# Mutating a helical minibinder against a Streptomyces MerR family regulator

The starting design was an 84-residue helical minibinder that had no reliably predicted position on its target, a MerR family transcriptional regulator from Streptomyces. All structures and effects on binding described here were computed estimates, and none was measured.

Target sequence: MRVADTDEGKPTGPPGSAPGAAPAGLSIGEVADATGLSVHALRFFEREELFLRPVPRTGGGRRVYEPADVEWLGLCNRLRESGMPIAELKRFAGLVRSGPGNEAERLALLQTHERAVRARIAELGASLEIIHGKVVAYEKHVREGTAAGVWAPAPSR

Starting binder sequence: MNKDDLTEDELDKLTYKLEKAIVNYYSQTGKSEEELFENLKKAYEKHGKEFPEIFLEELEFTLHLVFPDEKAEYFIEEFKKIIQ

A model of the two together, with the target as the first chain:
């Protein structure tokens, strides 16, 4: 078995997964390929109970995923990549696993995260405006040697 | 042993305690870097020193999964000093 291999054509895969056959589920490698998540991230998510259900294993101990797991992983990873702390992500997953009745708590958690993301976008936007101003000043200096807005060492003495 | 030879279960054993140490540090209000590194060293000594390159790859990946890149880089470099 090759460690770096993401080959979707593994010998144990069913040929031409025909309609009407019970799907065997997805291997950890297939989920990694489909989601862009590493196998490491998938193991971490399982251990931190970020899945909505325990991930079943075959008799040989291999993890078996469903398409719904892939969809859920996509959301979890977007929340994480956009800066949701792991503790809050675990709380969100726990609320969903508990079943219906806590949708207001889920909403509040997501609203708080959305506000944080919007605030970071606004801060980056403000920084970008400052940076753009310096780019413009330096472009002029490089082109003409006349830009007053470039930084120079303070006069000493 | 080559990292290509580890099964999923062997990888899980290798990484379980390192992941617990990181999450406990991240989740606790009284966060101590000393405790984090002590627990990582225990995980390394018990499971990781037979596969040091794999342990360090898993550690680096997990640190970047949990922390901003600069902080993750700080932790991995400090840990490398500890196990030299």
């Amino acid at each position: 078995m090759r460690v770096a291999d993401t080959d979707e054509g593994k010998p144990t895969g069913p040929p031409g997964s025909a309609p009407g056959a019970a799907p065997a589920g997805l291997s950890i490698g297939e989920v990694a390929d489909a989601t862009g998540l590493s196998v490491h991230a998938l193991r971490f998510f399982e251990r931190e109970e970020l899945f909505l259900r325990p991930v079943p294993r075959t008799g040989g101990g291999r993890r078996v995923y469903e398409p719904a797991d892939v969809e859920w992983l996509g959301l979890c990873n977007r929340l994480r990549e956009s800066g949701m702390p792991i503790a809050e992500l675990k709380r969100f997953a726990g609320l969903v696993r508990s079943g219906p009745g806590n949708e207001a708590e889920r909403l509040a958690l997501l609203q708080t995260h959305e506000r944080a993301v919007r605030a970071r976008i606004a801060e980056l936007g403000a920084s970008l405006e400052i940076i753009h101003g310096k780019v413009v000043a330096y472009e002029k200096h490089v082109r003409e040697g006349t830009a007053a807005g470039v930084w120079a060492p303070a006069p000493s003495r | 042993m080559n990292k290509d030879d580890l099964t999923e279960d062997e990888l899980d054993k290798l990484t379980y305690k390192l992941e617990k140490a990181i999450v406990n540090y991240y989740s606790q209000t009284g966060k101590s870097e000393e405790e984090l590194f002590e627990n990582l060293k225990k995980a390394y000594e018990k499971h990781g020193k037979e596969f040091p390159e794999i342990f360090l790859e898993e550690l680096e990946f997990t640190l970047h999964l949990v922390f901003p890149d600069e902080k993750a880089e700080y932790f991995i470099e400090e840990f490398k000093k500890i196990i030299q």

Each trial mutated the incumbent, the best design up to that point, and was compared with it. Mutations always refer to the binder, and target residues are identified as such.

## 1. D12W and V66W

Tryptophan replaced both D12 in helix 1 and V66 in helix 3, neither of which had defined contacts. Predicted engagement of the target waned. The variant also lacked a dependable placement, so no contact could explain the decline.

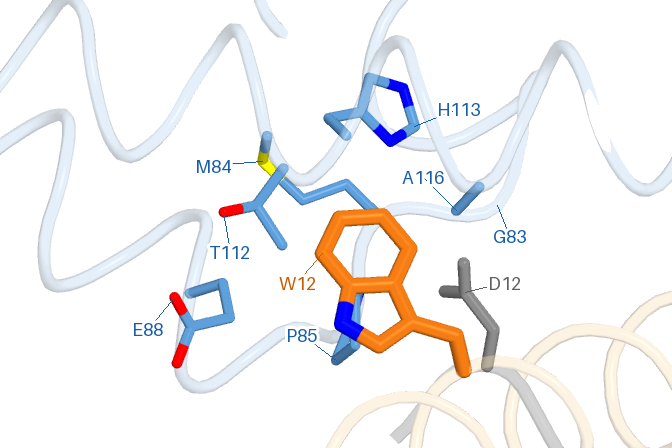
D12W near target M84, P85 and H113, with the old binder overlaid on the new pose (in close-ups, old side chain gray, new one orange, target residues blue). The close-ups each come from a single predicted structure, whose polar contacts are dashed; a bond that most other predictions lack is treated as absent in the text.

## 2. E19F

E19, a helix 1 glutamate with no established partner, became phenylalanine. The variant's predicted grip was looser than before. Its position remained uncertain, leaving the cause unknown.

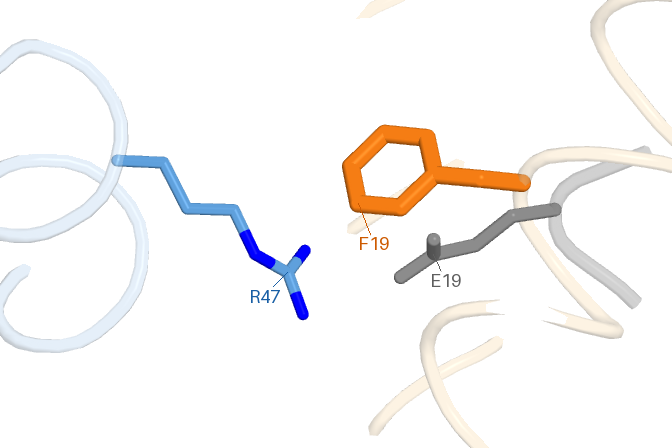
E19F near target R47, with the old binder overlaid on the new pose.

## 3. V66W

V66W was next made alone, again on the unplaced starting design. It was predicted to weaken binding. No reliable interface emerged, but this tryptophan evidently carried a cost even without D12W.

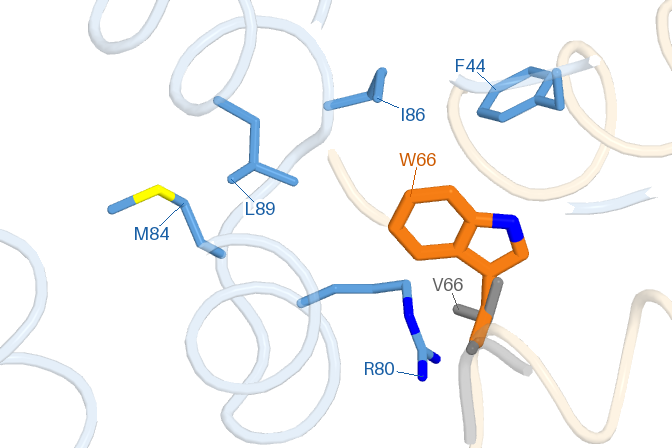
V66W near target F44, R80 and I86, with the old binder overlaid on the new pose.

## 4. E19P

Proline replaced E19, which still had no known contacts. The mutation probably made little difference to predicted binding. Proline usually disturbs helices, but a binder that remained unplaced revealed little about its effect. The starting design was retained.

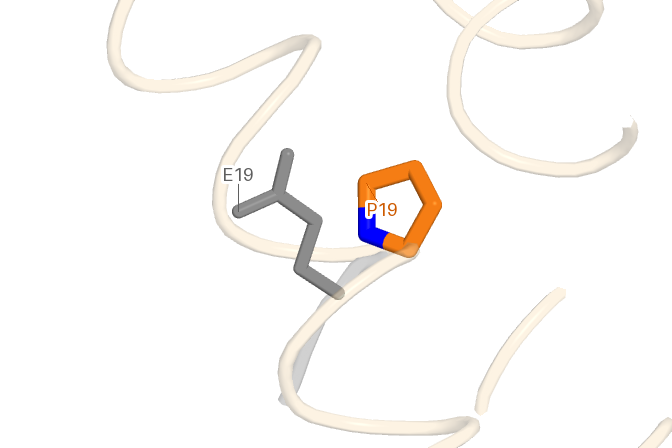
E19P with the old binder overlaid on the new pose and no target residue close enough to draw.

## 5. Y26A

Y26 in helix 1, also without a defined partner, was shortened to alanine. This made the binder engage the target far better in the prediction, and the variant became the incumbent. It now adopted a credible pose, with A26 just brushing target I86. Since alanine contributed so little contact, the likely explanation was that the tyrosine ring had obstructed docking.

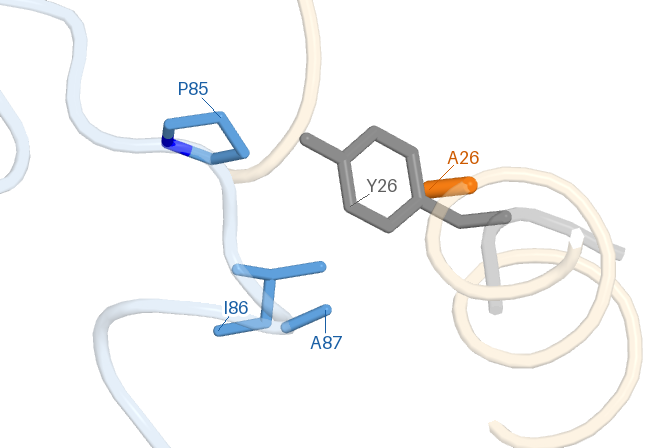
Y26A beside target P85, I86 and A87.

## 6. F61E

F61 in helix 3, which rested against target H40, became glutamate. With F61E, the modelled complex seemed more tightly bound, and the mutation was kept. E61 still lay against H40 and also hydrogen-bonded to it. Binder T62 gained a hydrogen bond to that histidine, while binder K3 lost one. The imidazole ring apparently suited a polar acceptor better than an aromatic neighbour.

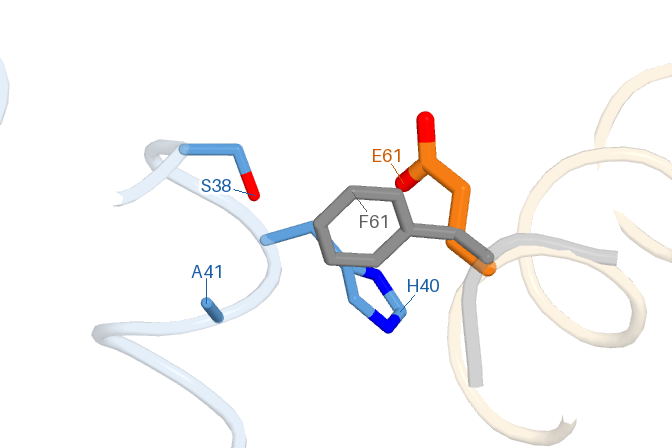
F61E beside target S38, H40 and A41.

## 7. E19R and L65R

Arginine replaced both E19 and L65. E19 had lain against target F44 and R47, forming a salt bridge with the latter, while L65 in helix 3 had nestled against target A41, F44 and R80. Predicted engagement waned sharply. The binder no longer docked reliably. Both mutations put positive charge near a target arginine, and one also removed a hydrophobic contact, but their effects could not be separated.

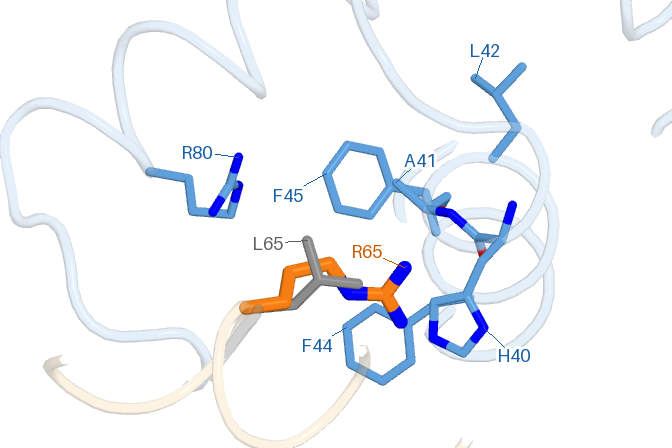
L65R near target A41, F44 and R80, with the variant overlaid on the earlier design's pose.

## 8. L11I

L11 in helix 1, which leaned on target R43, became its isomer isoleucine. The variant's predicted grip was far looser than before. I11 made no consistent contact, the binder moved, and its T15 lost a hydrogen bond to target R47. Isoleucine branches closer to the backbone and may have been unable to reach along the arginine as leucine had.

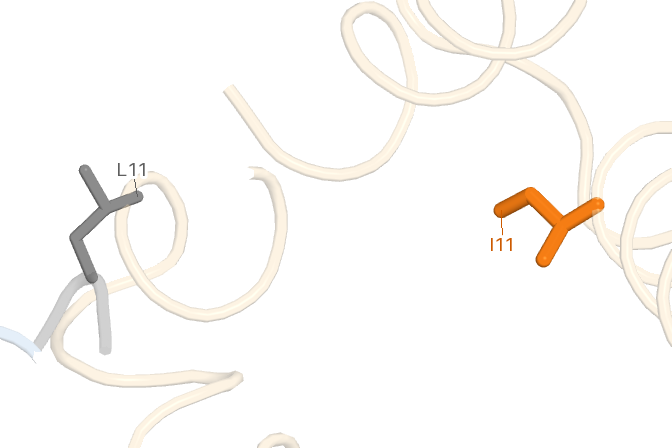
L11I with the old binder overlaid on the new pose and no target residue close enough to draw.

## 9. V23A

V23 in helix 1, seated against target F44 and E48, was reduced to alanine. The mutation was predicted to weaken binding greatly. A23 no longer reached F44 and only grazed E48, and the binder changed position. The valine methyl groups had probably supplied hydrophobic contact that held the helix in place.

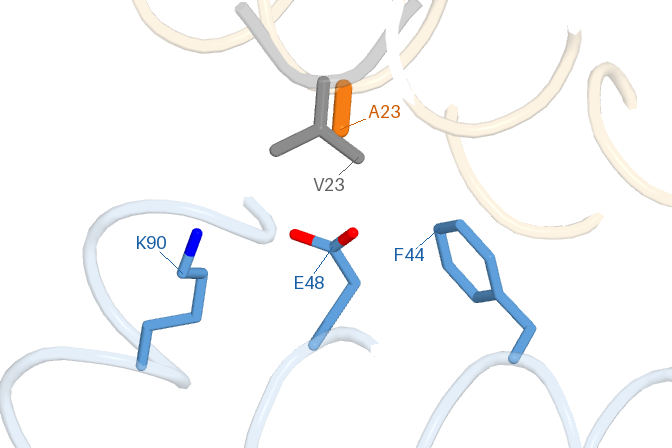
V23A beside target F44, E48 and K90.

## 10. H64K

H64 in helix 3, in marginal contact with target R80, became lysine. This probably made no real difference to predicted binding, and the incumbent stayed. K64 was equally peripheral, which may explain the tolerance. Binder K20 came near the similarly charged target K90 without evident cost.

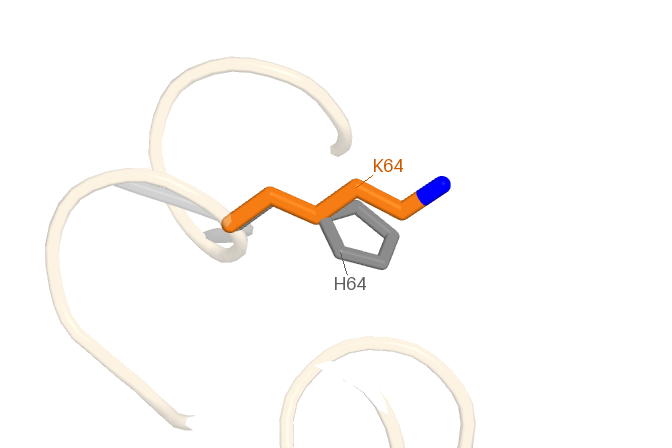
H64K, with no target residue close enough to draw.

## 11. L65N and V66P

L65, which contacted target A41, F44 and R80, became asparagine, and V66, which adjoined F44, became proline. Together they made the binder engage the target far worse in the prediction. No dependable pose survived. Lost hydrophobic cover over F44, distortion of helix 3 by proline, or both could have been responsible.

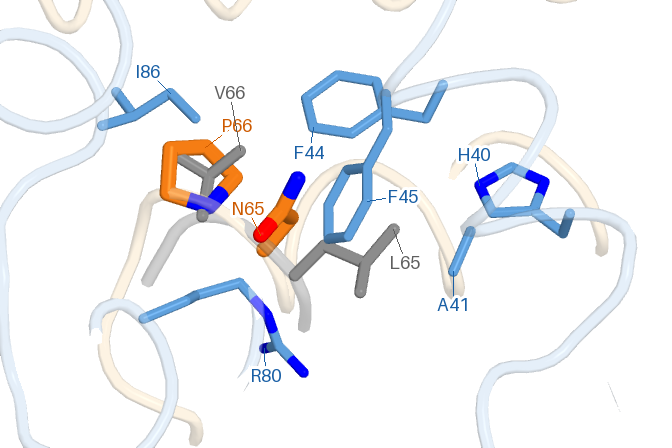
L65N and V66P near target A41, F44 and R80, with the variant overlaid on the earlier design's pose.

## 12. Y16D

Y16 in helix 1, which skimmed target R47, became aspartate. The modelled complex seemed more tightly bound, and Y16D was carried forward. The contacts did not explain this: D16 had no persistent partner, and the binder lost both the hydrogen bond from T15 to target R47 and the salt bridge from K20 to target E48. Added negative charge near an arginine-rich surface may have helped at longer range.

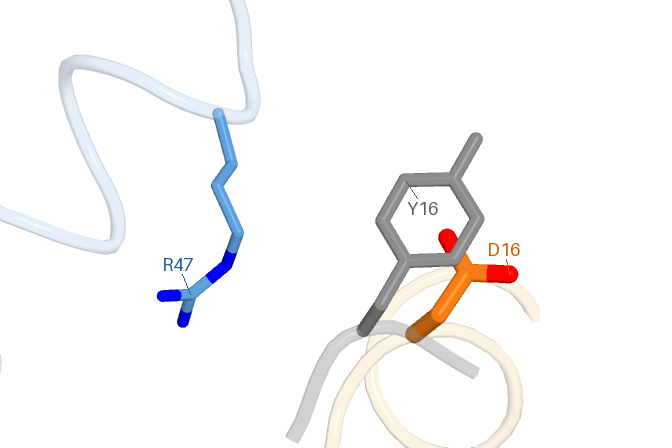
Y16D near target R47.

## 13. S27E and F37L

S27 in helix 1, lightly touching target I86 and A87, became glutamate, while F37 in helix 2, with no regular target contact, became leucine. Predicted engagement intensified, and both mutations entered the incumbent. E27 lay along target A87 and K90 and formed a salt bridge with the lysine, although it also approached the acidic target E48. L37 stayed off the interface, and binder T62 lost a backbone hydrogen bond to target H40. The new salt bridge was a plausible cause, but neither mutation was tested alone.

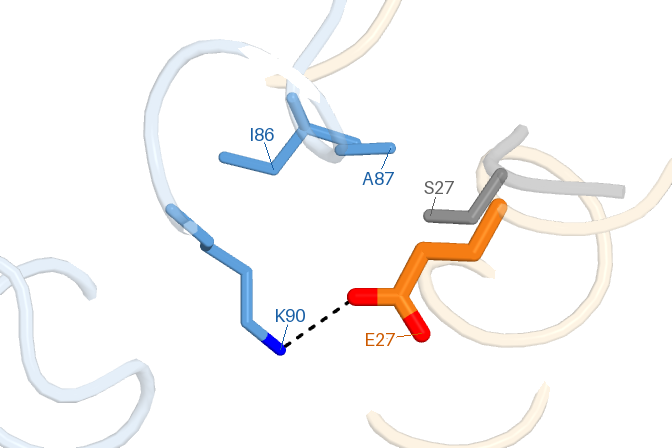
S27E beside target I86, A87 and K90.

## 14. E61K

E61, which lay against target H40 and hydrogen-bonded to it, became lysine. The variant's predicted grip was looser than before. K61 kept the contact but not the bond, while binder L65 gained contact with H40 and binder E58 ceased to rest on it. As in trial 6, the histidine seemed to prefer an acceptor at this position, which neither lysine nor phenylalanine provided.

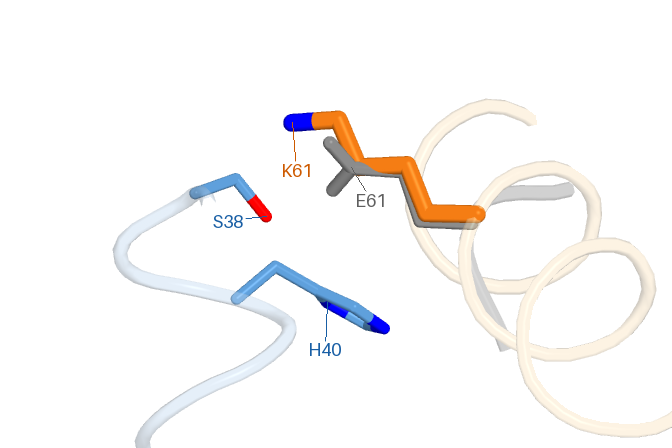
E61K beside target S38 and H40.

## 15. E8Q and E19V

E8 in helix 1, salt-bridged to target R57 and R63, became glutamine. E19, which lay against target F44, R47 and E48 and was salt-bridged to R47, became valine. The pair was predicted to weaken binding. Q8 merely brushed target R43, and V19 kept the same neighbours without the salt bridge. Relief of the repulsion from E48 and a new bridge from binder D16 to R47 apparently failed to offset the lost charge pairs. Each mutation's share remained unknown.

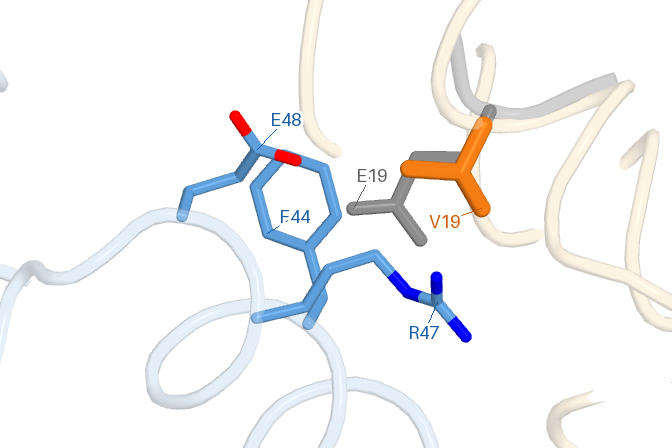
E19V beside target F44, R47 and E48.

## 16. E19D

E19, spanning target F44, R47 and E48, was shortened to aspartate. This probably impaired binding, according to the prediction. D19 retained the salt bridge to R47 but reached neither F44 nor E48. Binder D12 replaced binder E8 as the partner of target R57, and new hydrogen bonds involving backbone atoms linked E8 to target R63 and D12 to R47. Charge alone thus seemed insufficient, and glutamate's extra reach towards F44 probably mattered.

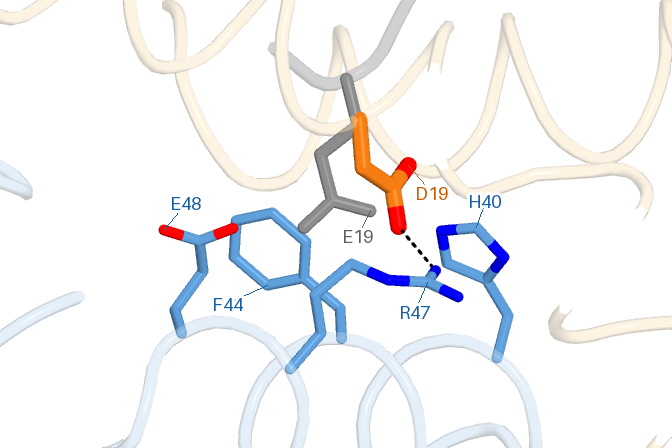
E19D beside target H40, F44, R47 and E48.

## 17. T62L

T62 in helix 3, which hydrogen-bonded to target H40 and sat against target F44, became leucine. This made the binder engage the target far worse in the prediction. L62 only grazed F44 and target R47, binder V23 lost contact with F44, and binder E8 lost its salt bridge to target R57. Leucine lacked the hydroxyl and was probably too bulky, disturbing the fit of helix 1 as well.

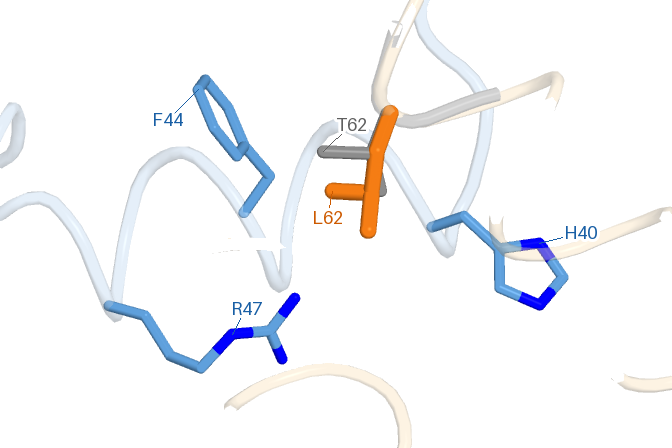
T62L beside target H40, F44 and R47.

## 18. L11G and E61Q

L11, resting on target R43, became glycine, and E61, hydrogen-bonded to target H40, became glutamine. The modelled complex seemed far more loosely bound. G11 made no lasting contact, and Q61 touched H40 without the hydrogen bond. Both losses echoed earlier trials, though their contributions could not be distinguished.

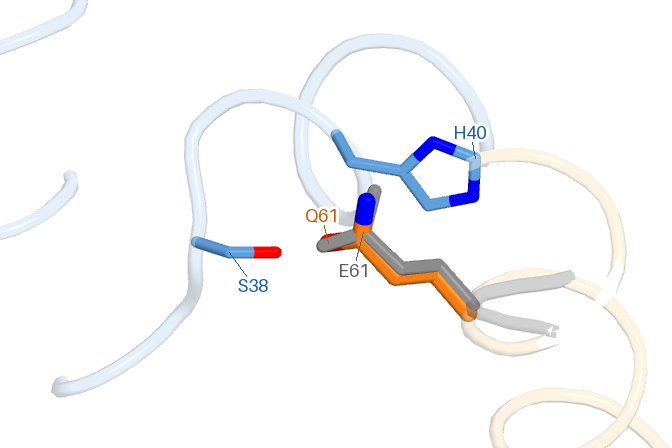
E61Q beside target S38 and H40.

## The final design and what the target favoured

The best design was that of trial 13, carrying Y16D, Y26A, S27E, F37L and F61E. It was predicted to bind far better than the starting design, through a confidently modelled interface on binder helices 1 and 3.

Final binder sequence: MNKDDLTEDELDKLTDKLEKAIVNYAEQTGKSEEELLENLKKAYEKHGKEFPEIFLEELEETLHLVFPDEKAEYFIEEFKKIIQ

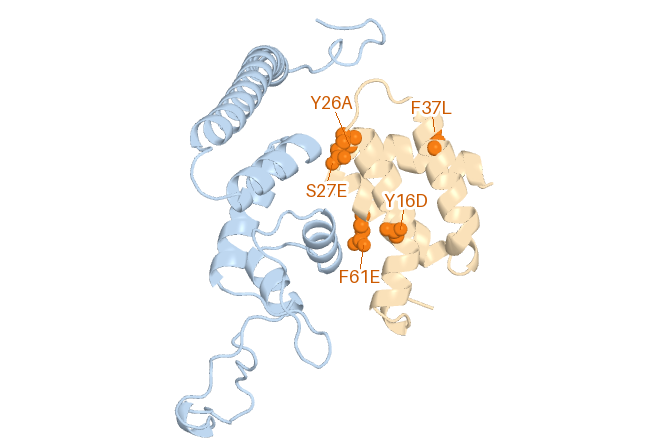
The final complex, with the target pale blue, the binder pale orange and side chains that differ from the start as orange spheres.

The predictions favoured close, mostly nonpolar cover over target F44, supplied by binder V23, L65 and V66 together with T62 and the stem of E19. Beside target H40 they favoured hydrogen-bonding side chains, namely binder E58, E61 and the compact T62. Acidic binder residues met the surrounding positive charges: E8 paired with target R57 and R63, D12 with R43 and R47, E19 with R47, and E27 with K90. Position 11 preferred leucine against target R43, and position 26 did far better with alanine than tyrosine near target I86.

The predictions argued against shortening binder residues 19 or 23, placing leucine at 62, and giving up the glutamate at 61. Paired mutations suggested, less conclusively, avoiding the loss of acids facing the target's arginines, polar residues at 65 and proline at 66. Overall, the modelled target favoured a snug hydrophobic centre with a well-placed acidic rim.